# Tuning a nanobody against an HNH domain-containing protein

Our target is an HNH domain-containing protein from Planctomycetota.

Target sequence: MECVKTVVEYSSLLPFQNMSKSDDCPENRCGLCGRTGVRTTAHHLIPRAVHRKRRFRERYGLEEMRRRKVDLCRLCHRAVHELIPSERELAENYSTITALLRHADIARHVAWAGKQKSR

Starting nanobody, numbered sequentially like the target: QVQLVESGGGVVQPGRSLRLSCAASGSILFLVSMGWYRQAPGKQRELVASIISVTGDTNYADSVKGRFTISRDNSKNTMYLQMNSLKPEDTAVYYCYARALVGENVERAYTQNYWGQGTQVTVSS

The two are predicted to dock like this:
């Protein structure tokens, strides 16, 4: 399975369809807002900045901290860091998508982002 | 797989009330929000009302404020739309909508949008 995108005006065509067969590619879906056909980047649910700290290494284990990622669209990736700027807070209380969705400002953002997709 | 089932649509006279229900079923890890959209003949689908699960925050289209009330049964994945003082311009197909986190477990989960098949509401003499 290849996540190869043919990129002549690709961005102008993606919002309307999934004809590219790249729909089999997990990177084409935002893990927070669920939008498809958007560029995503990996978010470390447990930020790398805390991976050396004994408290978090004992709580999660280093391998789990490295593995726990989610693909987010630019809008959601920015929102997570803007709404929860403390990397310690992210690691402590918001290290899963479910935990993020319990955050009131994250929940409001995700509800708003869904309206922006409109189909 | 998640399914949304609407009920409560029908034909009523102007000024009367109607209550829509939407039940969500299936493997839902987390219900983010639910709401109602409507589409009248020849018009675009529009938001009517929505509710955010964790906060209880509601949002209404200006055209229905004060007449319609969205609510949830906290013990069920069921949402209601109480529609009072109905007008002919409320005639439309009403669609239940939900945003939910789904997947086989929380590590591989993602948020998706789900739509019901719609229920007709007709307000006429």
């Amino acid at each position: 399975m290849e996540c190869v995108k043919t990129v002549v005006e690709y961005s102008s065509l993606l919002p309307f369809q999934n004809m590219s067969k790249s729909d089999d590619c997990p990177e084409n879906r935002c893990g927070l807002c669920g939008r498809t056909g958007v560029r995503t980047t990996a978010h470390h649910l447990i930020p790398r900045a805390v991976h050396r700290k004994r408290r978090f290494r004992e709580r999660y284990g280093l391998e789990e901290m490295r593995r726990r990622k989610v693909d987010l669209c630019r809008l959601c990736h920015r929102a997570v860091h803007e709404l929860i700027p403390s990397e310690r807070e992210l690691a402590e209380n918001y290290s899963t998508i479910t935990a993020l969705l319990r955050h009131a400002d994250i929940a409001r953002h995700v509800a708003w982002a869904g309206k922006q997709k409109s189909r | 797989q998640v399914q949304l089932v609407e009920s409560g649509g029908g034909v009523v006279q102007p000024g009367r009330s109607l209550r829509l229900s939407c039940a969500a079923s299936g493997s839902i890890l987390f219900l983010v929000s639910m709401g109602w959209y409507r589409q009248a003949p020849g018009k675009q689908r529009e938001l009517v009302a929505s509710i955010i699960s964790v906060t209880g925050d509601t949002n209404y289209a200006d055209s229905v404020k004060g007449r319609f009330t969205i609510s949830r049964d906290n013990s069920k994945n069921t949402m209601y739309l109480q529609m009072n003082s109905l007008k002919p311009e409320d005639t439309a197909v009403y669609y239940c909508y939900a945003r939910a986190l789904v997947g086989e477990n929380v590590e591989r989960a993602y948020t998706q949008n789900y739509w019901g098949q719609g229920t007709q509401v007709t307000v006429s003499s």

Every structure here, and every verdict on binding, comes from computation rather than measurement.

## Y110L

The short version for Y110L: likely no change in predicted binding. Y110, in the binder's CDR3, rests against target R29. Leucine keeps that contact as the nanobody repositions, so the aromatic ring seems dispensable. The starting design remains the incumbent, our best so far.

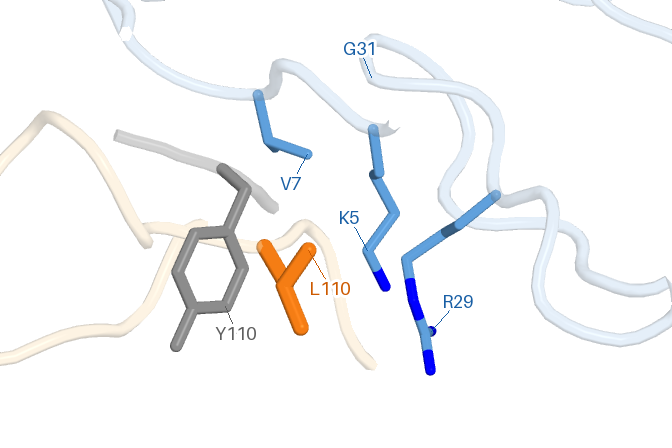
Y110L near target R29 and G31, with the old side chain gray, the new one orange and target residues blue. The close-ups each come from a single predicted structure, whose polar contacts are dashed; a bond that most other predictions lack is treated as absent in the text.

## D57R

If you make D57R, predicted binding goes down sharply. D57, in CDR2, forms a salt bridge with target R108. Arginine would set positive charge against positive charge, which plausibly explains why no reliable bound structure emerges. We keep the aspartate.

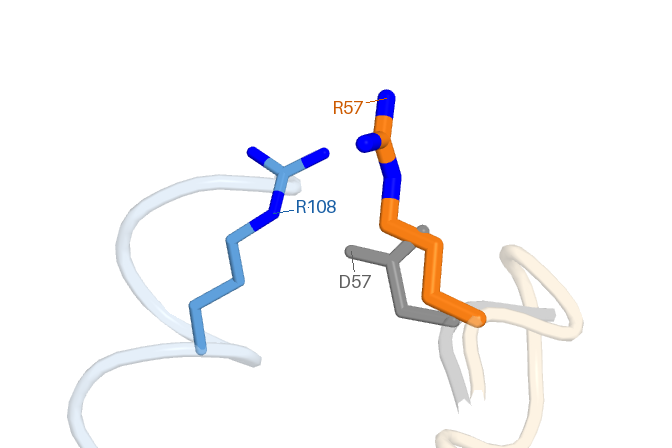
D57R overlaid on the earlier pose, beside target R108.

## L29N, R99L and E107Y

This triple mutant classifies as affinity-enhancing in the model. In CDR3, E107 sits uncomfortably near another negative charge, target E64. Tyrosine instead hydrogen-bonds to E64 and lies against target R67 and R68. R99L gives up hydrogen bonds to the backbone of target C33 and V110 for nonpolar contact with V110. Position 29, in CDR1, makes no lasting contact either way.

Relieving the repulsion is an attractive explanation, but the mutations arrive together and the binder moves. All three enter the new incumbent.

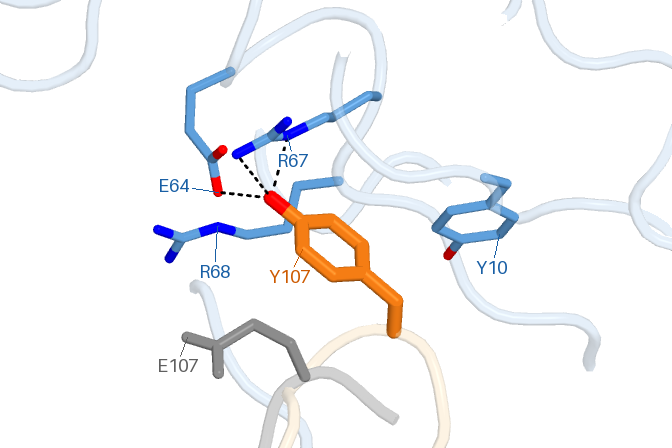
E107Y near target E64, R67 and R68, with the old binder overlaid on the new pose.

## L99R and Y107E

The short version for these reversions: much worse predicted binding. R99 regains its bond to the target's C33 backbone, but E107 holds nothing steadily where tyrosine engaged E64, R67 and R68. Since N29 is still present, the previous gain probably comes from L99, Y107 or both. We retain them.

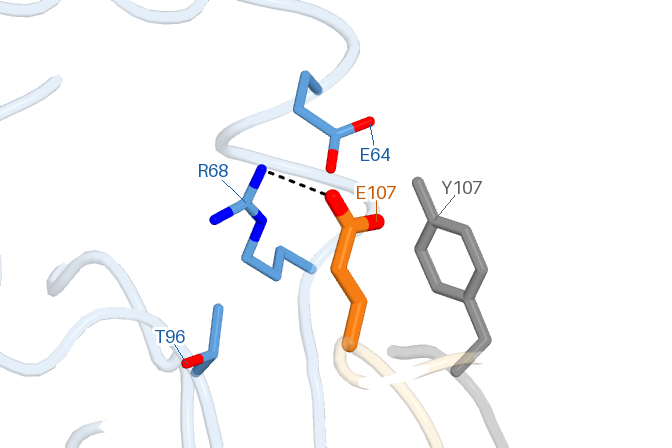
Y107E near target E64, R68 and T96, with the old binder overlaid on the new pose.

## V54E, T55F and D57Q

Make these three CDR2 mutations, and predicted binding drops steeply. E54 forms a salt bridge with target R102, and F55 spreads beyond target A104 to its neighbors. But Q57 offers target R108 only a hydrogen bond, and as the binder resettles, its I52 leaves target A111. The new contacts may not repay the lost charge pair and disturbed packing. The incumbent stands.

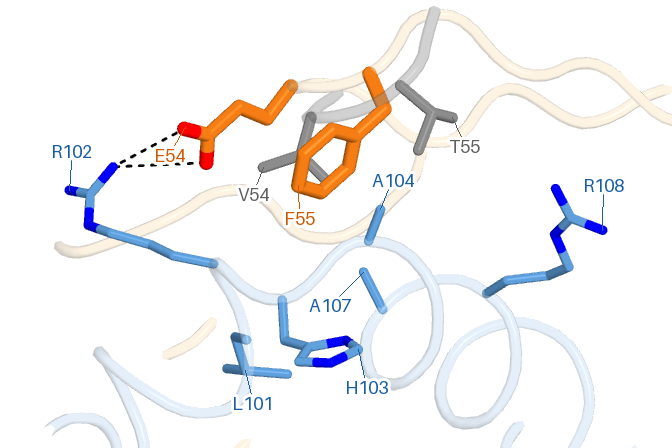
T55F and V54E along the target stretch from L101 to R108.

## V54A, D57E and L99K

The model classes this mutant as affinity-reducing. E57 preserves the salt bridge to target R108. The smaller A54 still touches target R102 but loses A107. K99 bonds to the target's C33 backbone while bringing a charge beside nonpolar V110. Either the trimmed valine or the added charge could be the cost, and we discard the set.

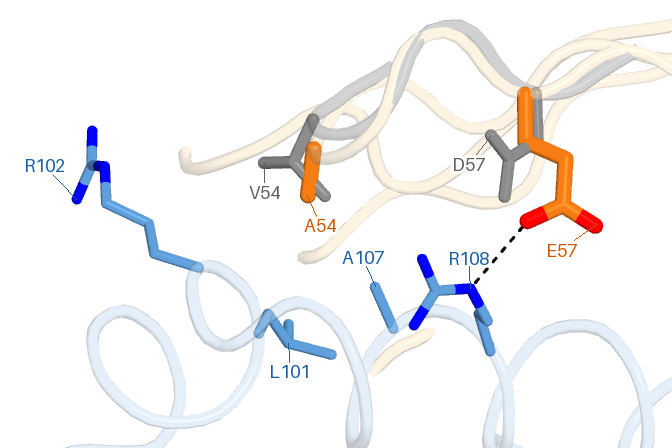
V54A and D57E near target R102, A107 and R108.

## D57S, L99M and T111S

The short version for this step: binding is predicted to be far weaker. The incumbent's T111, in CDR3, hydrogen-bonds to the target's backbone from L32 to G34 and leans on L32. Serine keeps the hydroxyl but lacks the methyl group. S57 removes the charge facing target R108, and M99 puts a more flexible chain by target V110. Without a dependable model of the complex, we cannot apportion blame. Nothing carries forward.

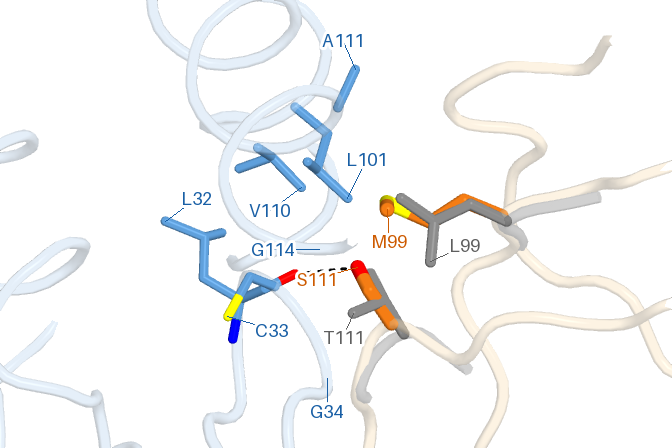
T111S and L99M near target L32, C33, G34 and V110.

## S33D

If you make S33D, predicted binding goes up. S33, in CDR1, has no stable partner. Aspartate touches target A111 and forms a salt bridge with K115, while binder Q112 also meets target R29. This mutation comes alone, so it earns the credit, most likely by pairing with that lysine. It joins the incumbent.

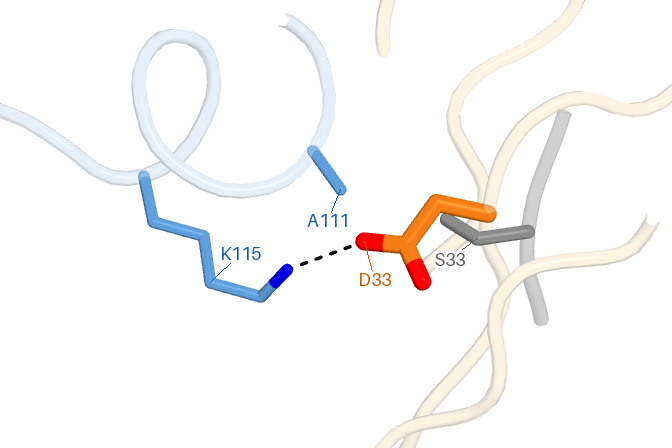
S33D beside target A111 and K115.

## I52W, T55Y and D57V

This mutant rates as strongly affinity-reducing in the prediction. In the incumbent, I52 fits against target R108 and A111, and T55 against A104. Large aromatics may crowd that helix face, while V57 cannot pair with R108's charge. No convincing complex forms, so these remain inferences, and we keep the incumbent.

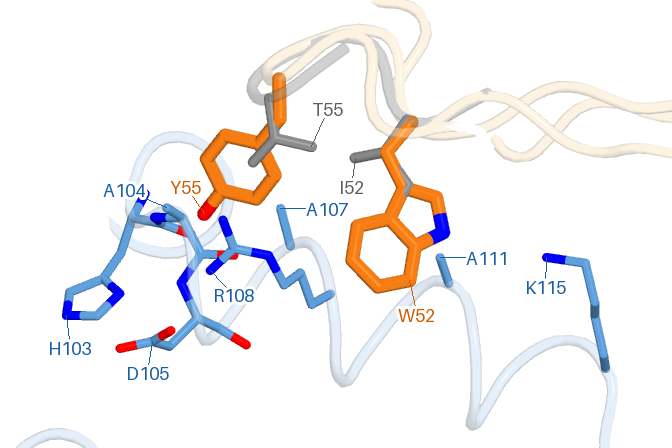
I52W and T55Y overlaid on the earlier pose, near target A104, R108 and A111.

## V54D, D57E and L99K

The short version here: much poorer modelled binding. Yet D54 gains a salt bridge to target R102, E57 keeps the one to R108, and K99 bonds to the C33 backbone. Binder Q112 loses target R29, but other contacts appear, so the contacts do not really explain the drop. Stripping water from the new charges may cost more than it returns. We leave all three behind.

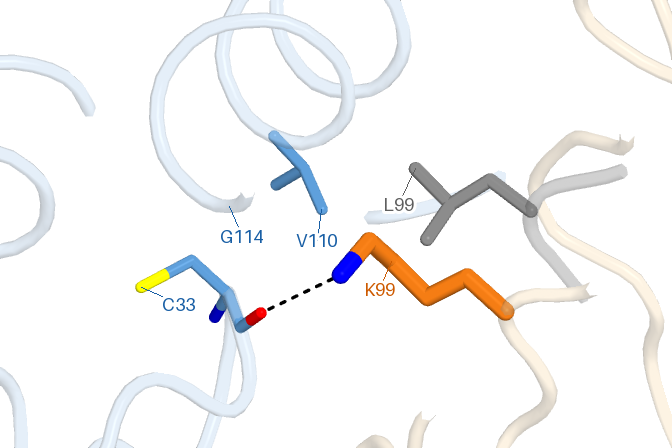
L99K near target C33, V110 and G114.

## Y107P and T111I

Put these two into CDR3, and predicted binding falls a long way. Proline removes the ring now resting on target R68 and T96, and constrains the binder's loop. Isoleucine lacks the hydroxyl with which T111 can bond to the target's backbone around G31 to G34. Either could explain why the model finds no trustworthy placement. The incumbent stays.

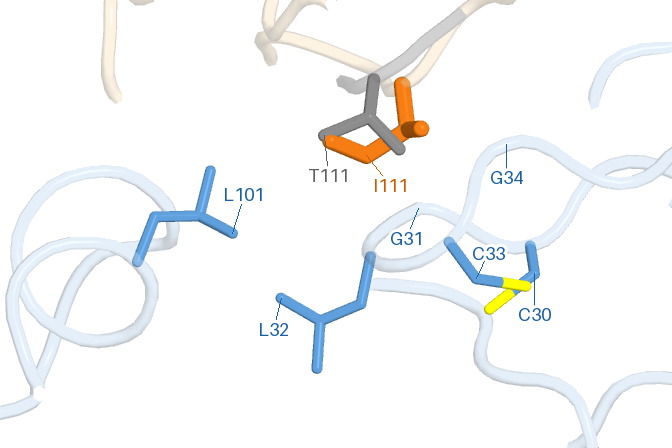
T111I overlaid on the earlier pose, beside the target loop from C30 to G34.

## D57E and N113H

This pair comes out as affinity-enhancing in the model. N113, in CDR3, only grazes target G114. Histidine hydrogen-bonds to the backbone of target G34 and G114 and nestles against R35, spanning a loop and a helix. The longer E57 keeps its salt bridge and also lies along target R108. Meanwhile, binder L99 trades target V110 for C33. Histidine makes the more visible difference, but neither mutation is tested alone. Both enter the incumbent.

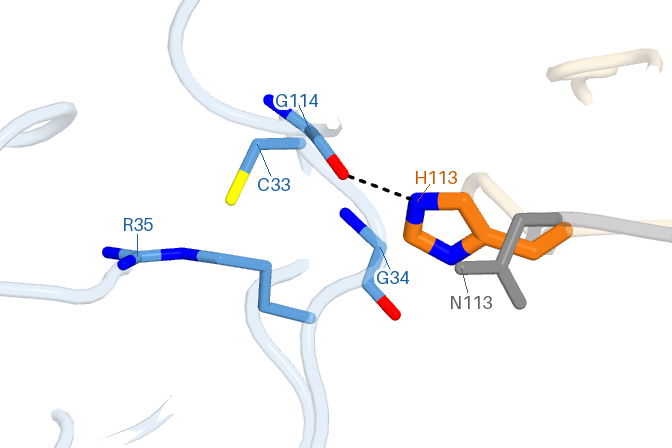
N113H among target G34, R35 and G114.

## S53A

The short version for S53A: binding is expected to stay about the same. Neither serine nor alanine at this CDR2 position holds on to the target, so the hydroxyl seems to matter little. Neighboring V54 loses target A107 without evident cost. We stay with serine.

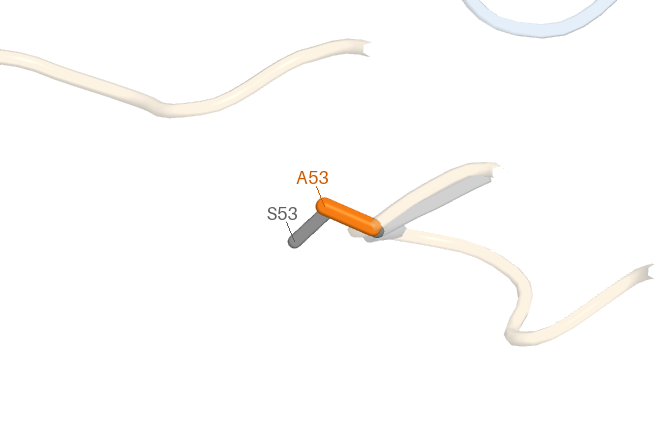
S53A, with no target residue close enough to draw.

## F30L, L101N and V106I

With these three mutations, predicted binding stays roughly put. In CDR1, L30 keeps target L101 but loses R102. In CDR3, N101 gives up target I97 and hydrogen-bonds to T98, while I106 keeps target T96 but loses R68. These positions may be forgiving, or gains and losses may cancel. The incumbent is unchanged.

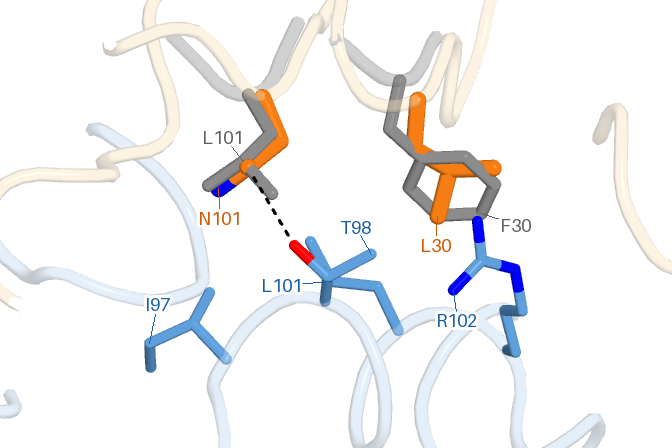
L101N and F30L near target I97, T98, L101 and R102.

## V106D and T111E

The computed classification for this mutant is strongly affinity-reducing. D106 puts a charge where valine touches target R68 and T96. E111 replaces a compact hydrogen-bond donor with a long acid, probably a poor partner for the target's backbone carbonyls around L32. No credible bound arrangement emerges to separate the effects, and we adopt neither.

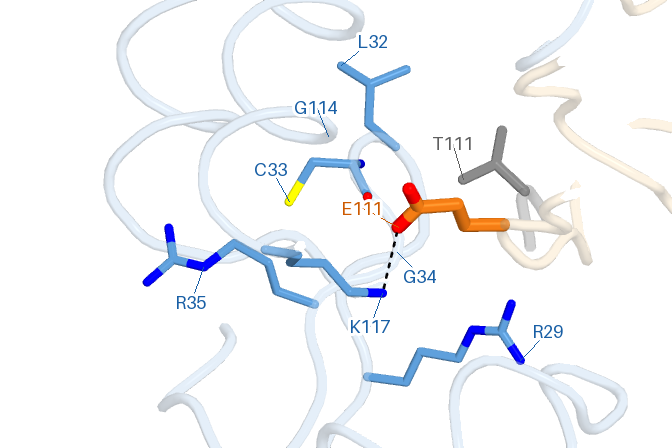
T111E near target R29, L32, G34 and R35.

## E57L

The short version for E57L: far worse predicted binding. Leucine still touches target R108, but the salt bridge is gone. The binder shifts, its L99 leaves target C33, and its T111 loses a backbone bond to target G31. Alongside D57R, this single mutation argues that position 57 needs negative charge. We keep glutamate.

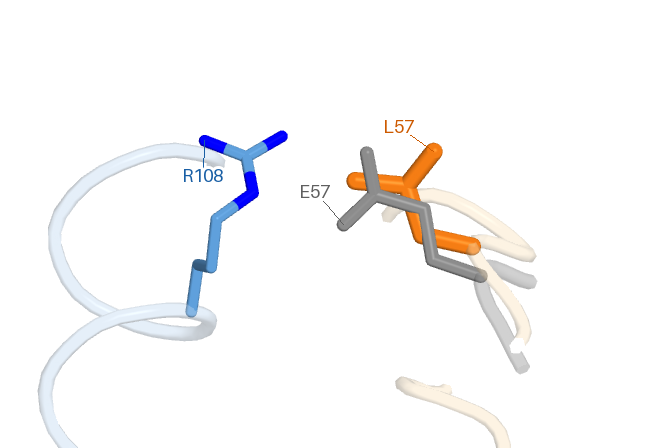
E57L beside target R108.

## What this target wants

The best design carries L29N, S33D, D57E, R99L, E107Y and N113H. Its modelled interface is confident, and it is predicted to bind far better than the start.

Final sequence: QVQLVESGGGVVQPGRSLRLSCAASGSINFLVDMGWYRQAPGKQRELVASIISVTGETNYADSVKGRFTISRDNSKNTMYLQMNSLKPEDTAVYYCYALALVGENVYRAYTQHYWGQGTQVTVSS

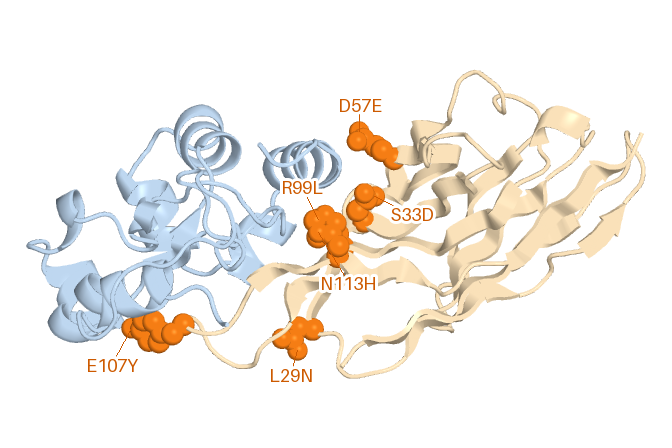
The final complex, with the target pale blue, the binder pale orange and side chains that differ from the start as orange spheres.

The predictions most clearly favor acids at binder positions 57 and 33, facing target R108 and K115. Between CDR2 and the target's helix, they favor modest side chains: I52, V54 and T55.

In CDR3, where the evidence comes from combined mutations, they favor leucine at 99, tyrosine at 107 by target E64, R67 and R68, threonine at 111 against the target's G31 to G34 backbone, and histidine at 113 between target G34 and G114. Binder positions 53 and 110 tolerate the substitutions tried, as do 30, 101 and 106 in one combination.

Above all, the predictions warn against removing or reversing the charge at 57. They also disfavor combinations that crowd CDR2 with aromatics, put an acid at 54, place a positive charge at 99 or replace T111. An extra salt bridge does not by itself guarantee better predicted binding.